Point mutations in a minibinder against a bacterial DUF1080 domain-containing protein

The target, a bacterial DUF1080 domain-containing protein or possibly one domain of it: MIRGYKTFRSAVLILFSIFFASSTFARQVEEWPYERLFKESDLVVIAHVQGWVVTKKEWNEKFFDKTRFEGVKTIFGANFSLKGDPPLCIWLNHFRYKEGAVRYNDGPGLVAFLKEPLQIEVKGNVKNKGKLHQQSQGLRKISQPEYLLFLKKNKDGEYEPVSGQLDADFSVRALFPAGNIGIRQK

The 65-residue starting binder: MKEYKFPFPGDGFTVRFKVPDDASKRKIDIANYIIRKVEEFKNTDNPEIKKILKELMLFLASLLN

This is the structural model for those sequences.
Amino acid sequence: MIRGYKTFRSAVLILFSIFFASSTFARQVEEWPYERLFKESDLVVIAHVQGWVVTKKEWNEKFFDKTRFEGVKTIFGANFSLKGDPPLCIWLNHFRYKEGAVRYNDGPGLVAFLKEPLQIEVKGNVKNKGKLHQQSQGLRKISQPEYLLFLKKNKDGEYEPVSGQLDADFSVRALFPAGNIGIRQK
Amino acid sequence: MKEYKFPFPGDGFTVRFKVPDDASKRKIDIANYIIRKVEEFKNTDNPEIKKILKELMLFLASLLN
């Protein structure tokens, strides 16, 4: 009797279709070259941090565990505007990892910001017996951390990263050497 | 047209851009910001700083055209 074979093949096709459907829900990451960032932003500024507040806004993107994240409004002062007329206080709505949360290896492109000035090690080439080698030339203080921001206005009249909350880091450039602490929380 | 050129040591990295004589206030302000940023980090061979300056120059210089 061949009836069982047809039933088995139908079950295999259904499972195969479910498997392919599951793979089509994988997270897509759009490209954000500077031309797109600038064109789609309502406000493009070089700015410094004035402060922040934690909000009760919950992570509602369909990826990643919301319990790891907290909503935050970071307050910026514009040092220089490249596009748009910045308010005195720029309220950026974004998310960050909660303190002590386990970070994803390939998680959302979240950002954190530094307020305080930094000192950075400056290295230079020094000739010694005709060979170049690097040597520390001391620490140089950065007067304040500055960020290049690409922002869109939301329905509340505040701002969000133009690249969205999943990939907020595309909308942010640190204009100082920060490593992972002051810019990206991936 | 005014031309600005800031060579950095080590690898032939140079910040270069031009400002039209009839540039708008925005374009002049962009140029002055670039100059200030270059002076803050001049004479470095720190790779992260050079990357920041290169990206900043590529973006901001495009706004001068």

The site on the target was largely hydrophobic. It comprised helix residues Y34 and F38, strand residues I46, F80, S81, L82, K83, L148, F150 and A174, and loop residues G84, D85, E146 and L175 through G179. All structures and outcomes here were computed, and none came from a binding assay.

The starting binder met the target with two helices. On the first, D29 lay against the target's F80, I30 against L82, and F41 against I120. Binder Y33 rested on I46 and E146 and hydrogen bonded to E146, which also formed a salt bridge with binder K37. On the second helix, E48, I49 and I52 covered the target's L175 to G179 loop, F59 sat among Y34, F38, L82, L148 and F150, and L60 and L63 added hydrophobic contact around L82. Each variant carried one mutation on the best binder so far, which I call the incumbent.

The predicted affinity of the E40R variant, set against the starting binder, came out behind. E40, on the first helix, had only grazed the target's I142, and with arginine there the binder could not be placed with confidence. The target's neighboring R140 and K141 are positive, so replacing an acid with a base may have introduced repulsion.

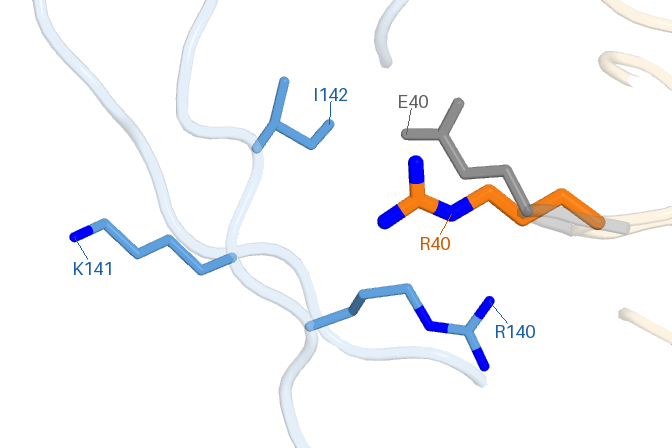
E40R beside target R140, K141 and I142, with the old side chain in gray, the new one in orange and target residues in blue. Throughout, dashed lines are the polar contacts of just the one model drawn; only those that persist from model to model count as bonds in the text.

Variant E55S on the binder had lower predicted affinity than the incumbent. E55, on the second helix, had made only glancing contact with the target's Y34 and R173, and the serine variant gave no reliable bound structure. A long acidic side chain near an arginine can help even without a fixed salt bridge, and serine has neither the reach nor the charge.

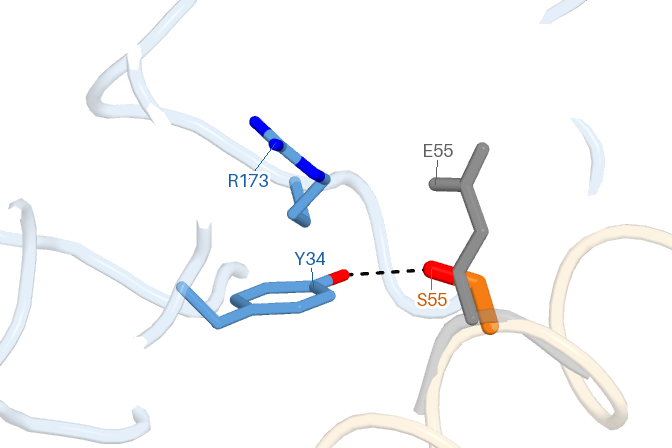
E55S with target Y34 and R173.

As far as binding the target goes, E55L was predicted to be strongly detrimental. Again the binding mode became uncertain. Leucine is larger than serine and favors helices, yet it did worse, so the simplest reading of both variants was that the carboxylate mattered near the target's R173, and that a hydrophobic group suited this spot even less than a small polar one.

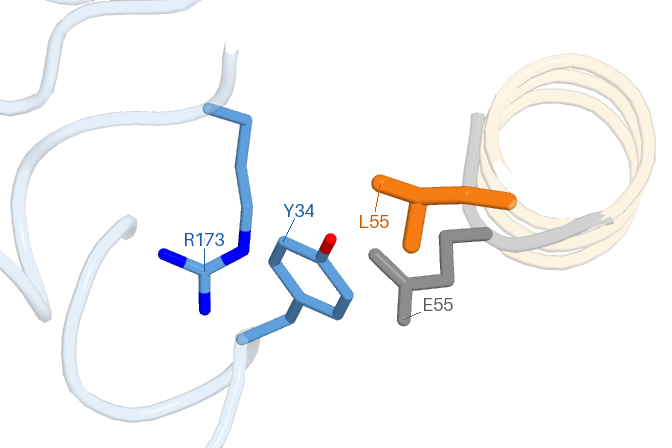
E55L laid onto the earlier design's pose, with target Y34 and R173.

The computed affinity of the K37Q variant came out far behind the incumbent's. K37, on the first helix, had paired with the target's E146, whereas the glutamine variant had no dependable placement. Glutamine can still hydrogen bond but is neutral, which suggested that the positive charge was what counted.

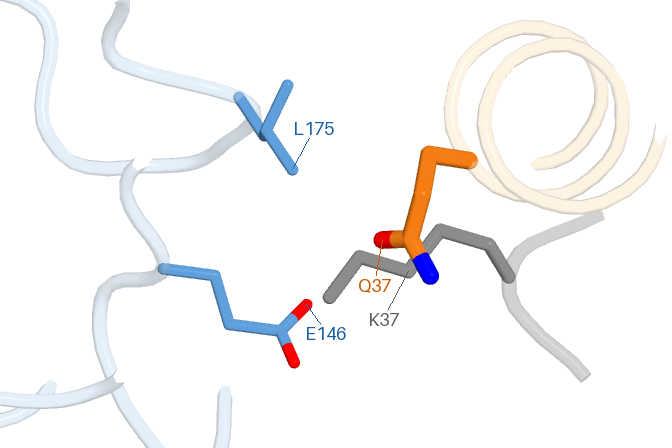
K37Q with target E146 and L175.

With Y33A on the binder, predicted affinity fell sharply. The tyrosine, in the middle of the first helix, had lain against the target's I46 and E146 while hydrogen bonding to the latter. Alanine left no well-defined complex. It removed ring and hydroxyl together, so I could not say which was missed more.

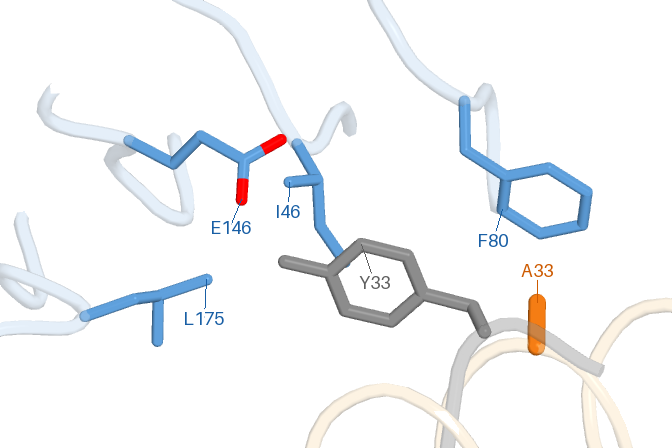
Y33A with target I46, F80, E146 and L175.

For target binding, I30A was modelled as detrimental. I30, a turn earlier on the same helix, had leaned on the target's L82, and the alanine variant could not be positioned reliably. A methyl group was probably too small to keep that hydrophobic contact filled.

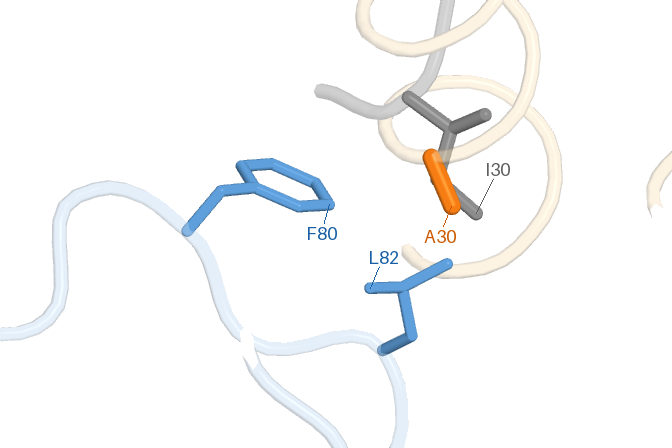
I30A with target F80 and L82.

The predicted affinity of the L56Y variant came out ahead, and it became the incumbent. L56, on the second helix, had just brushed the target's L175, while tyrosine made close contact with both L148 and L175. Elsewhere, binder R26 gained a hydrogen bond to the backbone of target G84, and binder E55 settled against Y34. The gain may have come from the ring's longer reach in this particular pose, from those other adjustments, or from both.

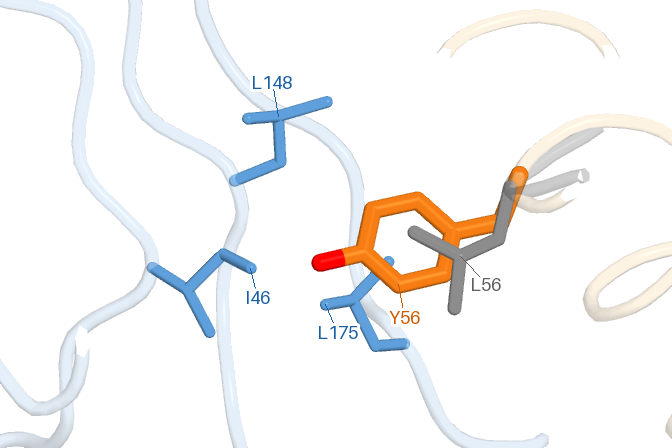
L56Y with target I46, L148 and L175.

Variant D29V, made on the binder that now carried Y56, showed a large drop in predicted affinity. D29, on the first helix, had sat against the target's F80, and with valine the complex was no longer well determined. A hydrophobic residue might seem the natural partner for phenylalanine, and the contact alone did not explain the loss. Valine's branching close to the backbone may have fitted poorly here.

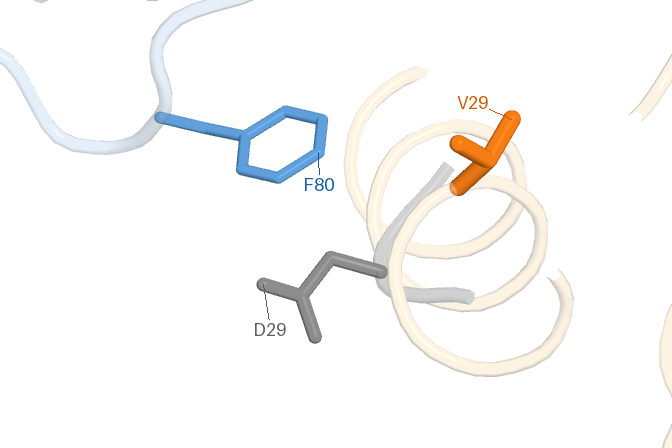
D29V laid onto the earlier design's pose, with target F80.

In terms of binding, R26Y was predicted to be highly detrimental. R26, near the start of the first helix, had lain along the target's L82 and hydrogen bonded to the backbone of G84. The tyrosine variant yielded no trustworthy pose. Arginine offers a flexible, partly hydrophobic stem with hydrogen bond donors at its tip, a combination that a rigid ring presumably could not reproduce.

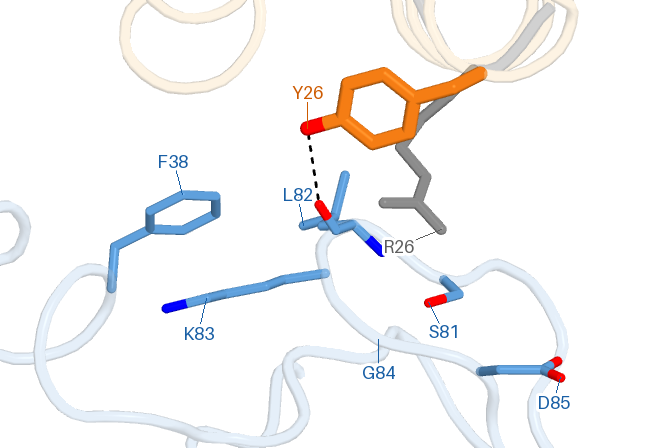
R26Y with target F38 and the stretch from S81 to D85.

Set against the incumbent, the N46D variant came out ahead in computed affinity, and the mutation was kept. This binder position, in the loop before the second helix, made no lasting contact with the target as either residue, so the contacts did not explain the gain. Aspartate often stabilizes the start of a helix, which is one possible indirect route.

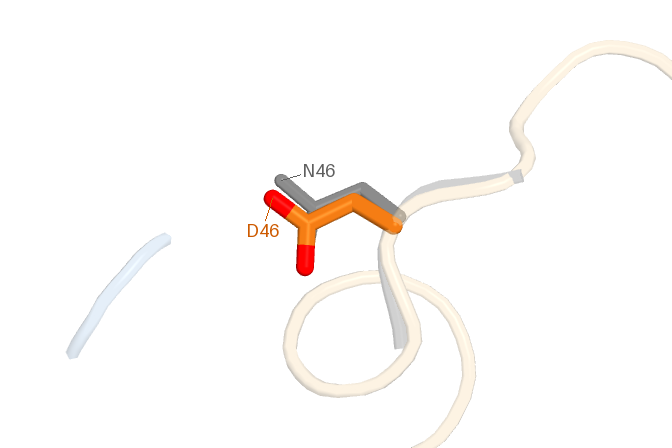
N46D, with the old binder laid onto the new pose and no target residue near enough to draw.

With I49Y on the binder, predicted affinity increased, and this variant took over, carrying D46 and Y56 along. I49, early in the second helix, had touched the target's P177 in the starting binder but no longer held any consistent contact. Tyrosine reached both F176 and P177, and binder E48 regained a hydrogen bond to the backbone of G179. Aromatic rings stack well against proline and phenylalanine, which plausibly accounted for the improvement.

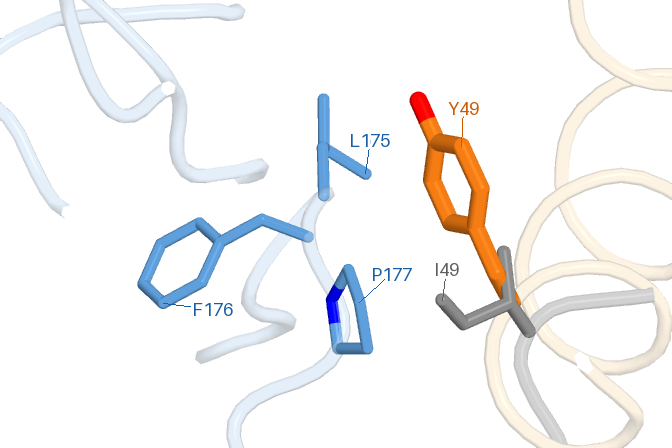
I49Y with target L175, F176 and P177, the old binder laid onto the new pose.

As far as binding goes, P20A was predicted to be about neutral, and the incumbent stayed. Neither proline nor alanine in this binder loop engaged the target consistently, and the loop apparently tolerated the added flexibility.

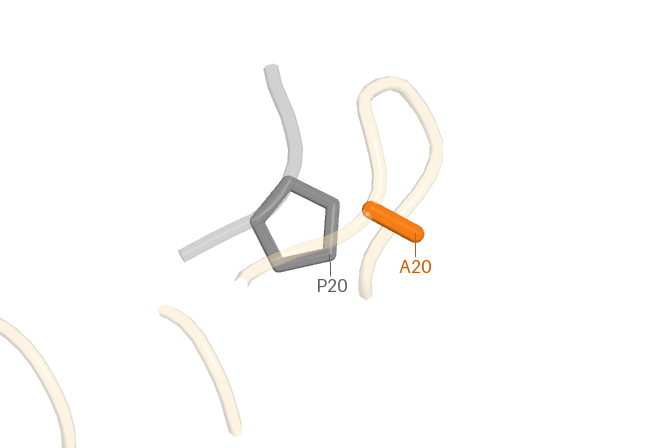
P20A, with no target residue near enough to draw.

The modelled affinity of the E48K variant came out far behind. E48, at the start of the second helix, had rested on the target's P177 and hydrogen bonded to the backbone of G179, and lysine kept neither contact. New contacts from binder Y33 to L175 and binder Y56 to Y34 did not compensate. Lysine cannot accept a hydrogen bond from a backbone amide, and a positive charge is also unfavorable at the beginning of a helix, so either effect may have contributed.

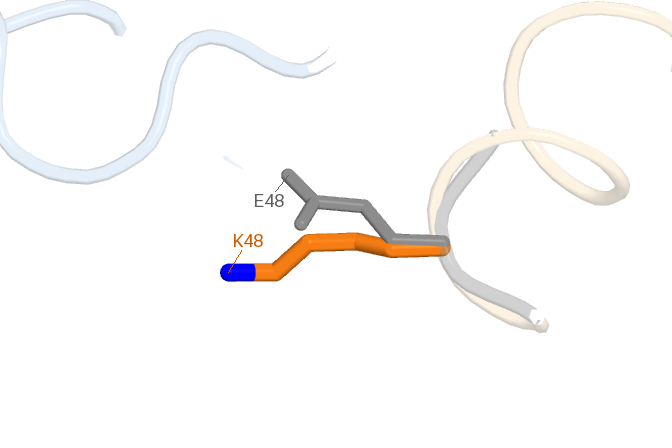
E48K, with the old binder laid onto the new pose and no target residue near enough to draw.

Variant Y56L, which restored the original leucine, had higher predicted affinity and became the incumbent, with D46 and Y49 retained. Tyrosine had contacted the target's L148 and L175, while leucine kept only L175. The rest of the interface shifted too. Binder Y33 reached L175, R36 formed a salt bridge with E146, and Y49 hydrogen bonded to the L175 backbone. Meanwhile, binder E48 lost its bond to G179, and E55 lost a hydrogen bond to Y34 and a salt bridge with R173. Since the opposite mutation had helped earlier, the preference at position 56 seemed to depend on context. With D46 and Y49 present, a smaller residue may have let the binder settle differently around L175.

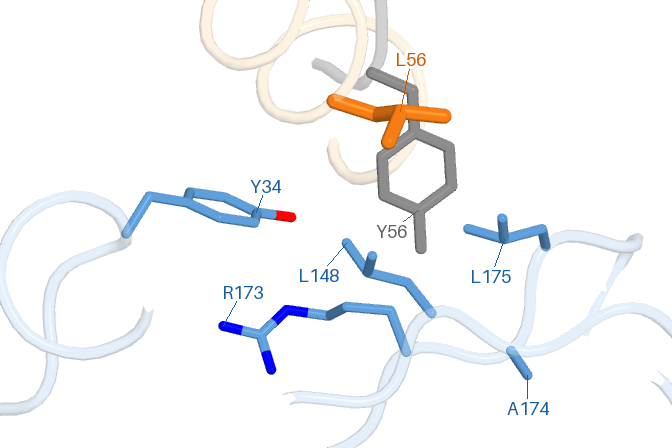
Y56L with target Y34, L148, R173, A174 and L175.

For binding the target, L56G was computed to be roughly neutral, so leucine stayed. Glycine gave up the contact with target L175 and only skimmed Y34, but binder K37 regained its salt bridge with E146 and binder F59 reached L148. Those gains may have offset the loss, and position 56 looked more like an influence on how its neighbors sat than an anchor itself.

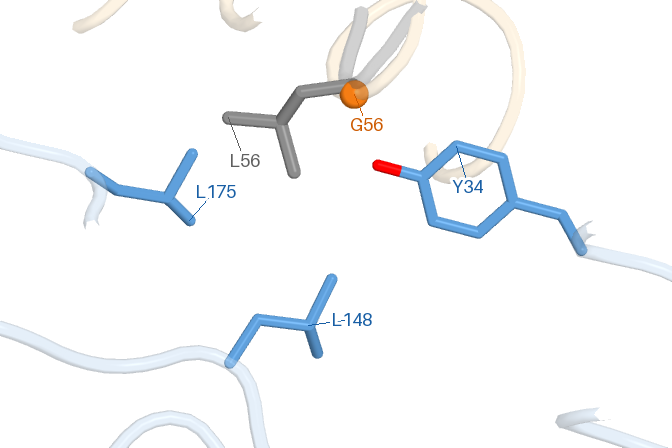
L56G with target Y34, L148 and L175.

The best design overall was the one produced by Y56L, which differed from the start only by N46D and I49Y: MKEYKFPFPGDGFTVRFKVPDDASKRKIDIANYIIRKVEEFKNTDDPEYKKILKELMLFLASLLN

Its predicted binding was far better than the starting binder's, and its interface was modelled with confidence.

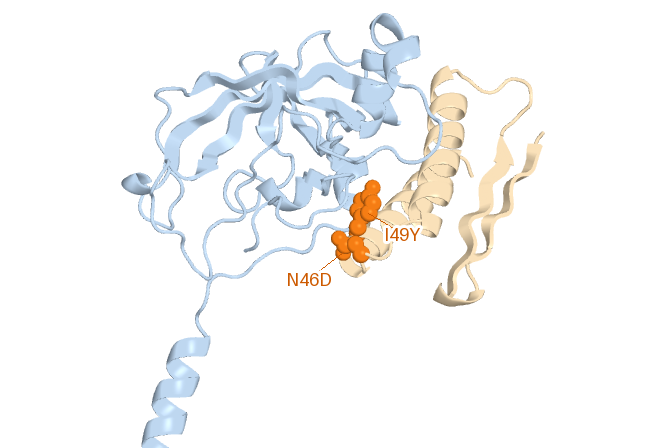
The final complex, with the target in pale blue, the binder in pale orange and the side chains that differ from the start as orange spheres.

Taken together, the predictions favored hydrophobic coverage of the target with polar contacts around it. On the first helix, that meant arginine at 26 to lie along L82 and bond to the S81 and G84 backbone, aspartate at 29 against F80, and a sizeable hydrophobic residue at 30 against L82. Tyrosine at 33 spanned I46, F80, E146 and L175. Positive charge was favored near the target's E146, which paired with binder R36 in the final design while K37 bonded to the L175 backbone.

On the second helix, the predictions favored tyrosine at 49 against the target's L175, F176 and P177, with aspartate at 46 in the preceding loop. Binder F59, L60 and L63 covered the patch formed by Y34, F38, L82 and F150, although none was mutated to test its importance. Position 56 accepted leucine or glycine in the final context, and position 20 tolerated alanine.

The changes to avoid, by these predictions, were shrinking binder positions 30 or 33, neutralizing K37, putting tyrosine at 26 or valine at 29, reversing the charge at 40 or 48, and replacing E55 with serine or leucine. Those glutamates were not among the final design's main contacts, yet replacing each had lowered predicted affinity when tried, so a light contact was no guarantee that a position was free to change.